# Designing a minibinder for gamma-crystallin S

The target is gamma-crystallin S, a structural protein of the eye lens in jawed vertebrates.

Target sequence: MGRIIFYEDKNFQGRRYECDSDCSDFHAFLNRCNSIRVESGAWVIYERPNFMGYQYVLTRGEYPDYQRWMGLNDRLCSCKMIHFVSGSEYKIQLYDKGDFTGQVYESTEDCPSVVDRFRTREVHSCKVLDGIWIFYEHPNYRGRQYLLEKGEYRKPVDWGAVCPTVQSFKRLME

Starting binder, a helical protein of 76 residues: MKLTKKQLEKILMEIEDEFFEVLDKIFGNKEAFKLYAEFMKAKDKFYEAKTAEEMEKVLKKMEKVLEKLRKLAAAQ

Predicted starting complex, target first:
Amino acid sequence: MGRIIFYEDKNFQGRRYECDSDCSDFHAFLNRCNSIRVESGAWVIYERPNFMGYQYVLTRGEYPDYQRWMGLNDRLCSCKMIHFVSGSEYKIQLYDKGDFTGQVYESTEDCPSVVDRFRTREVHSCKVLDGIWIFYEHPNYRGRQYLLEKGEYRKPVDWGAVCPTVQSFKRLME
Amino acid sequence: MKLTKKQLEKILMEIEDEFFEVLDKIFGNKEAFKLYAEFMKAKDKFYEAKTAEEMEKVLKKMEKVLEKLRKLAAAQ
């Protein structure tokens, strides 16, 4: 069981809303979020209800304004708790075509530049064989981010993306 | 000359590449973060645009944001 606290104003001020598990829509209780405390667990917070829109991955700590989670504004409406599995041996396979076809690339470590390492800007399907991973649309872990847990992702929409652009990725370690 | 949708998307990619290259040099600067947020919101509007003309207008705005970032980086 995790614990995350959303605050209306910067520096943990104003009205607050607390979650200990997934929440599909907290906008009725908190219509803006300018700071966050993650007391336990790791979380994905979402711009829109029902786990839609921009995603931001937060680990334990304090986030006194939305710049601290690379947010674009104070709009957040849903969140999910991330479930780590003990003893993960991080491994991911990336495909340059959908449905696990075409050329495959494998990694067990962080990648700050997909272009430099794999000579592509796009991932059309992927398999997370173990561990938890974050895709980023730009190098050096910049731009839109997407959390991936163990499983198969046949197309970009399966990890929440509207386009196939992936230019960096890294492991999320507990 | 009138640009196709595909040509406009390539221009977007080129603008983005430079933007993030410059941003990485001054990451942590509070004014740079405001430009980053402005840039990302404009990119969303590019993908929401329904005509090439709208796409071009958004790209011009994004180029202006990039120029502001260049000036900020040069002043460091």

The site consists mostly of loops. Target residues Y54, M70 and L72 offer a largely hydrophobic surface, while R121, E137, H138, N140, R142 and R144 make the rest polar and rich in arginine. The binder meets it with helices 1 and 2 and the loop between them.

Every structure and outcome here is computed, so each verdict rests on a model and none on a measurement. Each mutant is made from the best design so far, called the template, and compared with it. Replacements are always in the binder.

Mutant 1. Binder M13 and E16, in helix 1, rest against target R121 and H138 respectively, E16 adding a hydrogen bond. K30, in helix 2, grazes target Q67. Do M13→E, E16→Q and K30→E together make a stronger binder or a weaker one? Prediction: a weaker one, so the template stays. The mutant cannot be placed on the target with confidence, and no single replacement can be blamed.

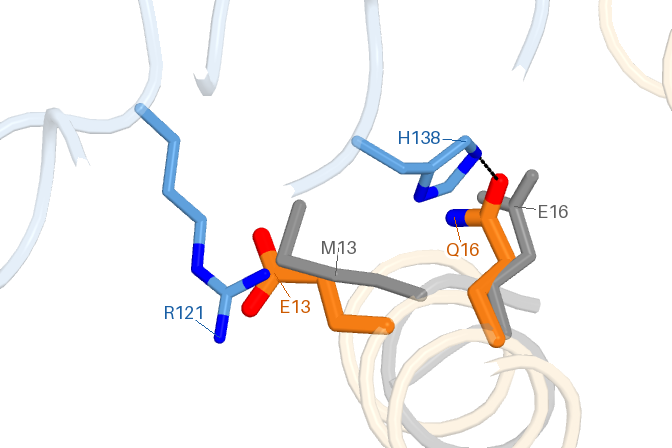
E16→Q and M13→E are shown with target R121 and H138, with old side chains in gray, new ones in orange and target residues in blue. In every panel, a dashed line is a polar contact in that particular model; a bond that most other predictions lack is treated as absent in the text.

Mutant 2. Binder Y47, in helix 2, has no lasting contact with the target. Would Y47→K be a step backward? Prediction: no, a step forward, and K47 enters the template. The lysine finds no steady partner either, so the contacts do not explain the gain.

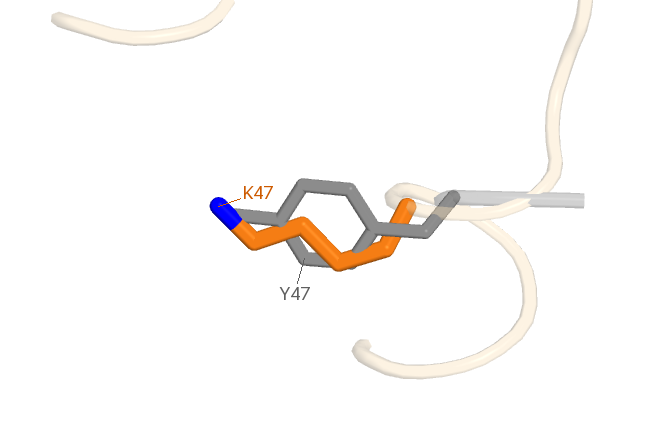
Y47→K is shown, with no target residue near enough to draw.

Mutant 3. In helix 1, binder I11 makes no steady target contact, while M13 lies against target R121. Should we expect I11→V with M13→E to boost binding? Prediction: no, expect a decline, and both are set aside. V11 stays off the target and E13 only brushes R121. Lost methionine packing may be the cost, though this pair alone cannot show it.

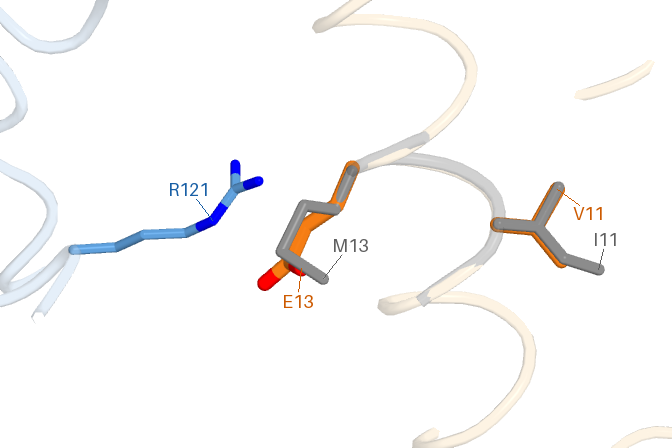
M13→E and I11→V are shown with target R121.

Mutant 4. Binder K43, in helix 2, forms a salt bridge with target E137 and a hydrogen bond with target H138. Does K43→E favour or disfavour binding? Prediction: it favours binding, and is kept. E43 sits near the like charge of E137, but nestles against H138 and retains the hydrogen bond. Binder K47 now bridges to E137 and touches target C163, and binder D44 bridges to target R144. These gains plausibly outweigh two lost hydrogen bonds, from binder E16 to H138 and from binder K41 to the backbone of target L72.

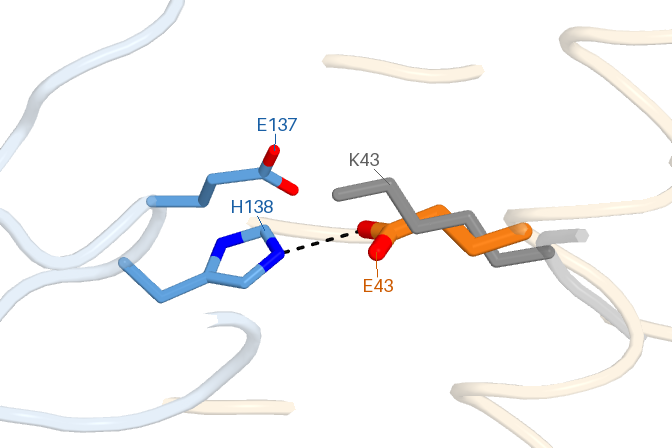
K43→E is shown with target E137 and H138.

Mutant 5. In helix 1, binder Q7 has no regular target partner and M13 leans on target R121. In helix 2, A37 just reaches target L72. Which better describes Q7→E, M13→E and A37→V combined, stronger or weaker? Prediction: a stronger binder, and all three carry forward. E13 both packs against R121 and forms a salt bridge with it, V37 settles onto L72, and E7 stays free. Binder F33 gains contact with target Y66, while binder D24 and Y36 lose hydrogen bonds and K41 leaves L72. Charge pairing and fuller hydrophobic packing may both help, but neither is isolated, and M13→E also appears in two poorer mutants.

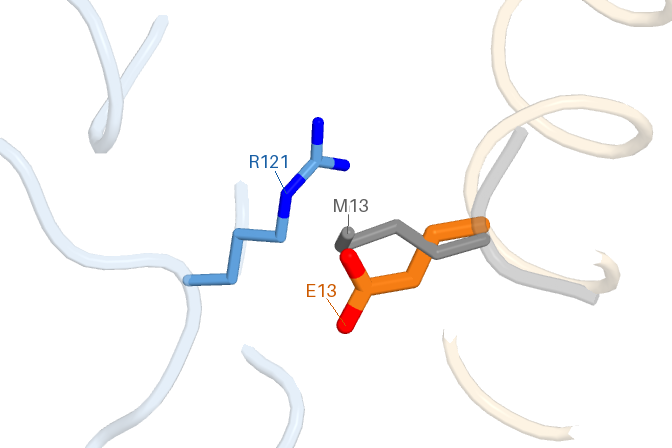
M13→E is shown with target R121.

Mutant 6. Binder I11 still has no steady hold on the target. Would I11→V alone set the binder back? Prediction: no, it is more like standing still, and the template keeps I11. Valine makes no lasting contact either. This hints that M13→E causes the decline in mutant 3, and that its effect depends on the surrounding sequence.

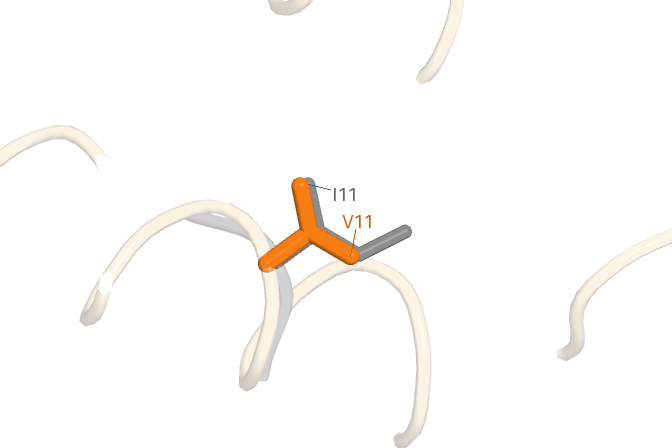
I11→V is shown, with no target residue in drawing range.

Mutant 7. Binder F20, in helix 1, presses against target H138 and R142. Should we expect F20→Y to improve binding? Prediction: no, expect a steep decline, so F20 remains. Tyrosine touches the same two residues, while binder Y36 trades packing against target L72 for a hydrogen bond to the backbone of target G143. The contacts do not explain so large a loss; perhaps the added hydroxyl is costly to bury.

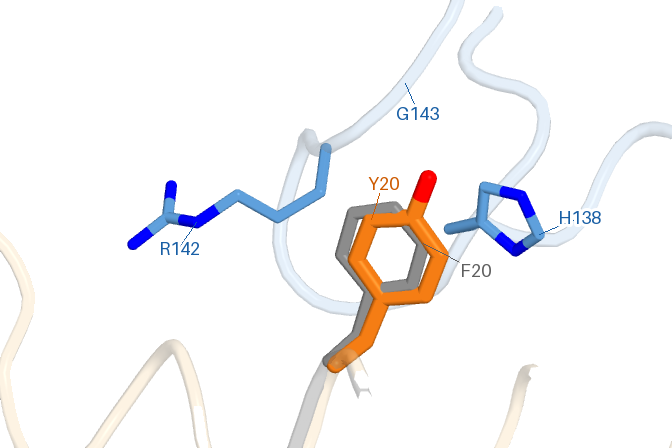
F20→Y is shown with target H138, R142 and G143.

Mutant 8. Binder K45, in helix 2, has no stable target contact. Does K45→E help or hinder binding? Prediction: it does neither, and is not adopted. E45 also lacks a partner, which probably explains why the charge reversal is tolerated, although binder Y36 loses its packing against target L72.

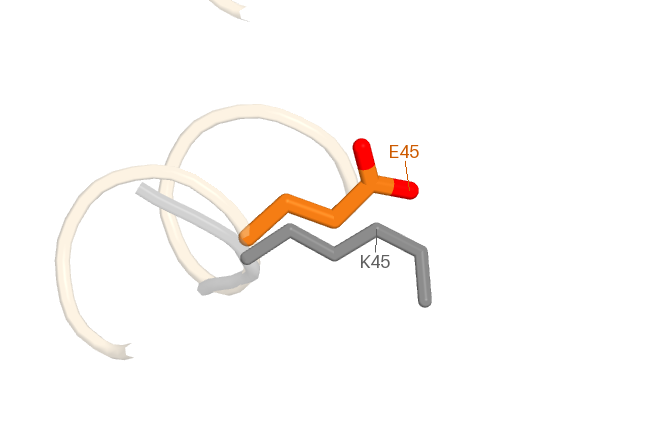
K45→E is shown, with no target residue close enough to appear.

Mutant 9. Binder F33, in helix 2, lies across target Y66, Q67 and M70. Is the F33→W mutant stronger or weaker than the template? Prediction: weaker, so F33 stays. Tryptophan holds on to Q67 and M70 but loses Y66, suggesting that the larger ring fits this patch less well.

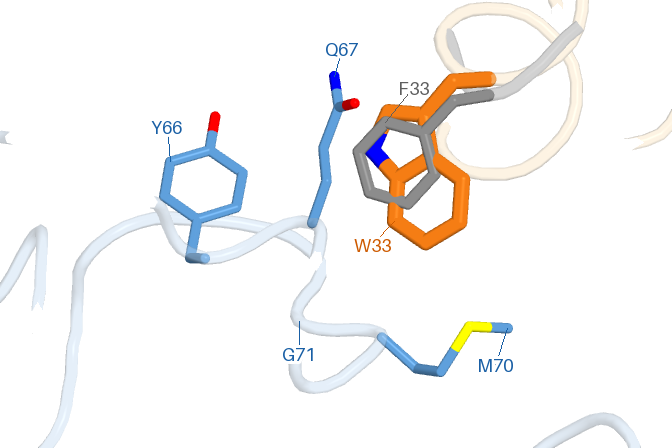
F33→W is shown with target Y66, Q67, M70 and G71.

Mutant 10. Binder K47 pairs with target E137 and touches C163, though it lies near the target's positive R144. Would K47→E be a step backward? Prediction: yes, binding worsens, and K47 is retained. Glutamate has no steady contact, even with R144. Binder D24 regains its hydrogen bond to target N140, apparently too little to repay the lost salt bridge and packing.

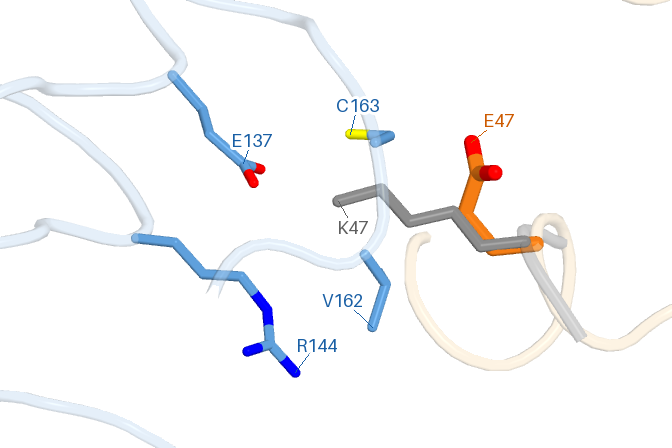
K47→E is shown with target E137, R144, V162 and C163.

Mutant 11. Return to binder F33 and its contacts with target Y66, Q67 and M70. Should we expect a boost from F33→A? Prediction: no, expect a large drop, and the template stands. Alanine merely skims Q67, and the return of the bond from binder D24 to target N140 does not compensate. Taken with tryptophan, this suggests that the patch prefers a phenylalanine-sized ring and tolerates extra bulk better than a gap.

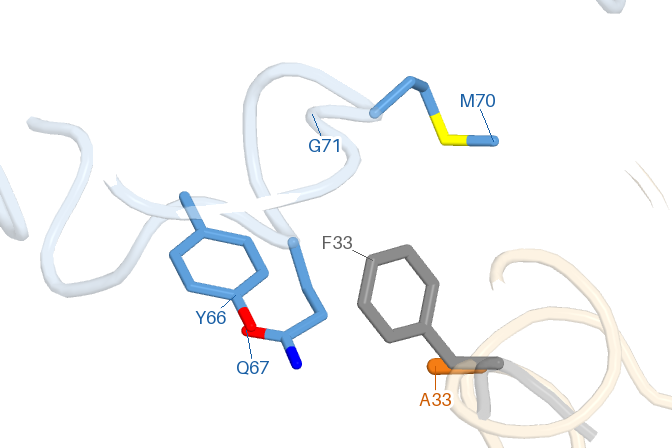
F33→A is shown with target Y66, Q67, M70 and G71.

Mutant 12. Binder D44, in helix 2, makes a hydrogen bond to target Y54 and a salt bridge to target R144. Does D44→P favour or disfavour binding? Prediction: it disfavours binding, and is dropped. Proline makes neither bond and scarcely reaches Y54, and binder Y36 slips off target L72. The missing carboxylate is a likely cause, and proline may also distort the helix.

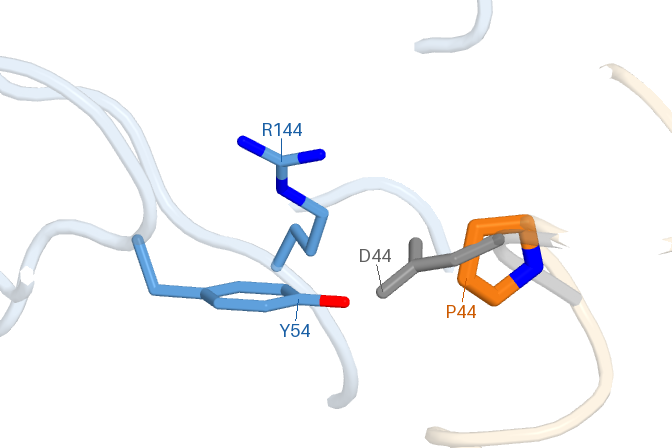
D44→P is shown with target Y54 and R144.

Mutant 13. Neither binder E9, in helix 1, nor F46, in helix 2, steadily touches the target. Do E9→K and F46→Y give a stronger binder or a weaker one? Prediction: a stronger one, and both join the template. K9 forms a salt bridge with target E122, while Y46 stays uninvolved. Binder D24 bonds again to target N140, and binder E43 gains packing against target H138. The new charge pair is a plausible reason, but the two replacements are not tested apart.

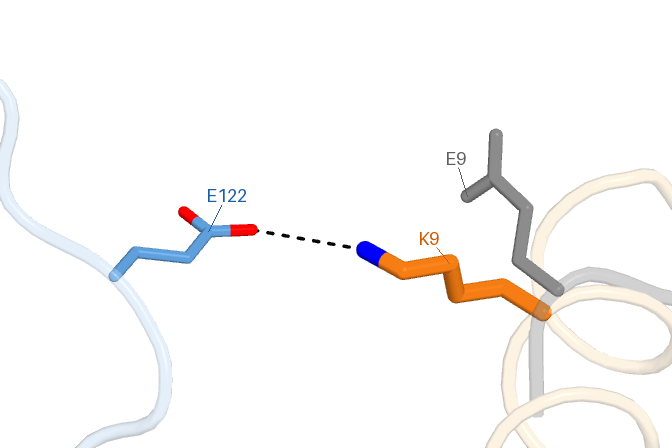
E9→K is shown with target E122.

Mutant 14. Binder E43 lies against target H138 and hydrogen-bonds to it, close to the target's negative E137. Would E43→R be a step backward? Prediction: yes, binding worsens, so E43 stays. Arginine bridges to E137 but gives up H138. Binder D44 loses its bridge to target R144, and binder K47 its contact with target C163. As with lysine here, an attractive local pair seems to cost more among its neighbours than it earns.

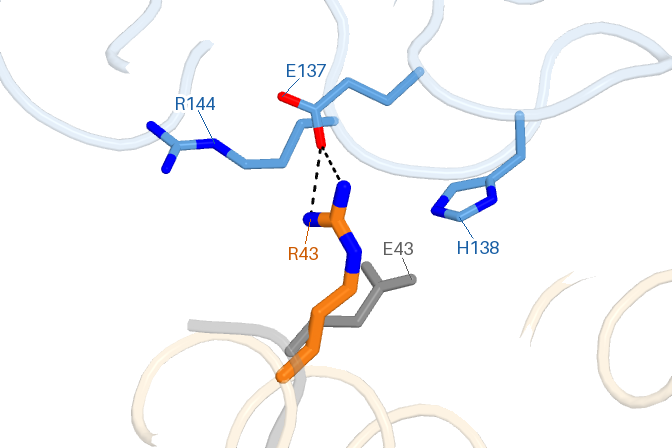
E43→R is shown with target E137, H138 and R144.

Mutant 15. Binder A52, in helix 3, has no consistent target contact. Should we expect A52→P to boost binding? Prediction: no, expect essentially no change, and A52 is retained. P52 has no steady contact either, so proline is probably tolerated because it removes no interface bond here.

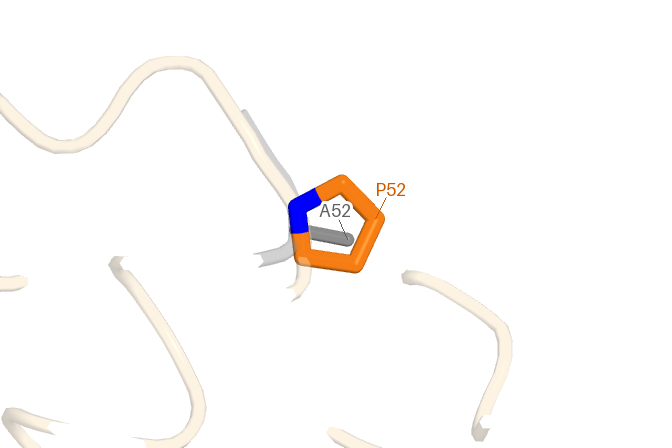
A52→P is shown, with no target residue near enough to draw.

The best design overall is mutant 13, predicted to bind far better than the start. It carries Q7→E, E9→K, M13→E, A37→V, K43→E, F46→Y and Y47→K.

Final sequence: MKLTKKELKKILEEIEDEFFEVLDKIFGNKEAFKLYVEFMKAEDKYKEAKTAEEMEKVLKKMEKVLEKLRKLAAAQ

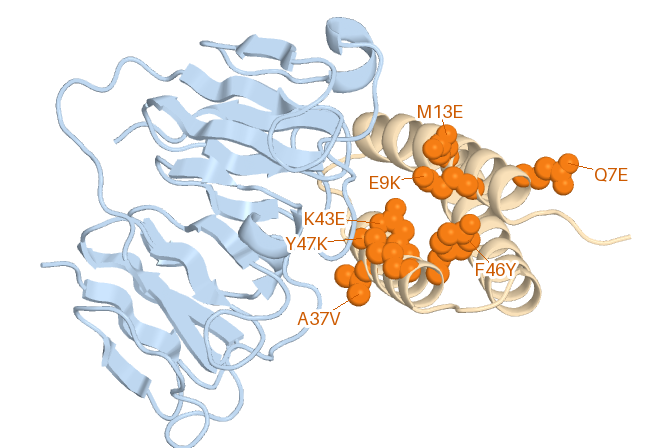
The whole final complex is shown with the target in pale blue, the binder in pale orange and side chains that differ from the start as orange spheres.

What, then, does this target want? The predictions favour phenylalanine at binder position 20, against target H138 and R142, and at 33, against target Y66, Q67 and M70. Binder F27, Y36, V37 and M40 complete the hydrophobic cover over target M70 and L72, though none is tested alone.

Around that core, the favoured design sets acids against the target's arginines: binder E13 and D17 at R121, D24 at R142, and D44 at R144. Of these, E13 appears in an improved mutant only alongside E7 and V37. Binder lysines at 9 and 47 meet target E122 and E137, and glutamate at 43 engages target H138.

The predictions argue against tyrosine at binder position 20, alanine or tryptophan at 33, a positive side chain at 43, proline at 44 and glutamate at 47. They favour choosing the charges at 43, 44 and 47 as a group, since a salt bridge at one position can come at the expense of contacts nearby.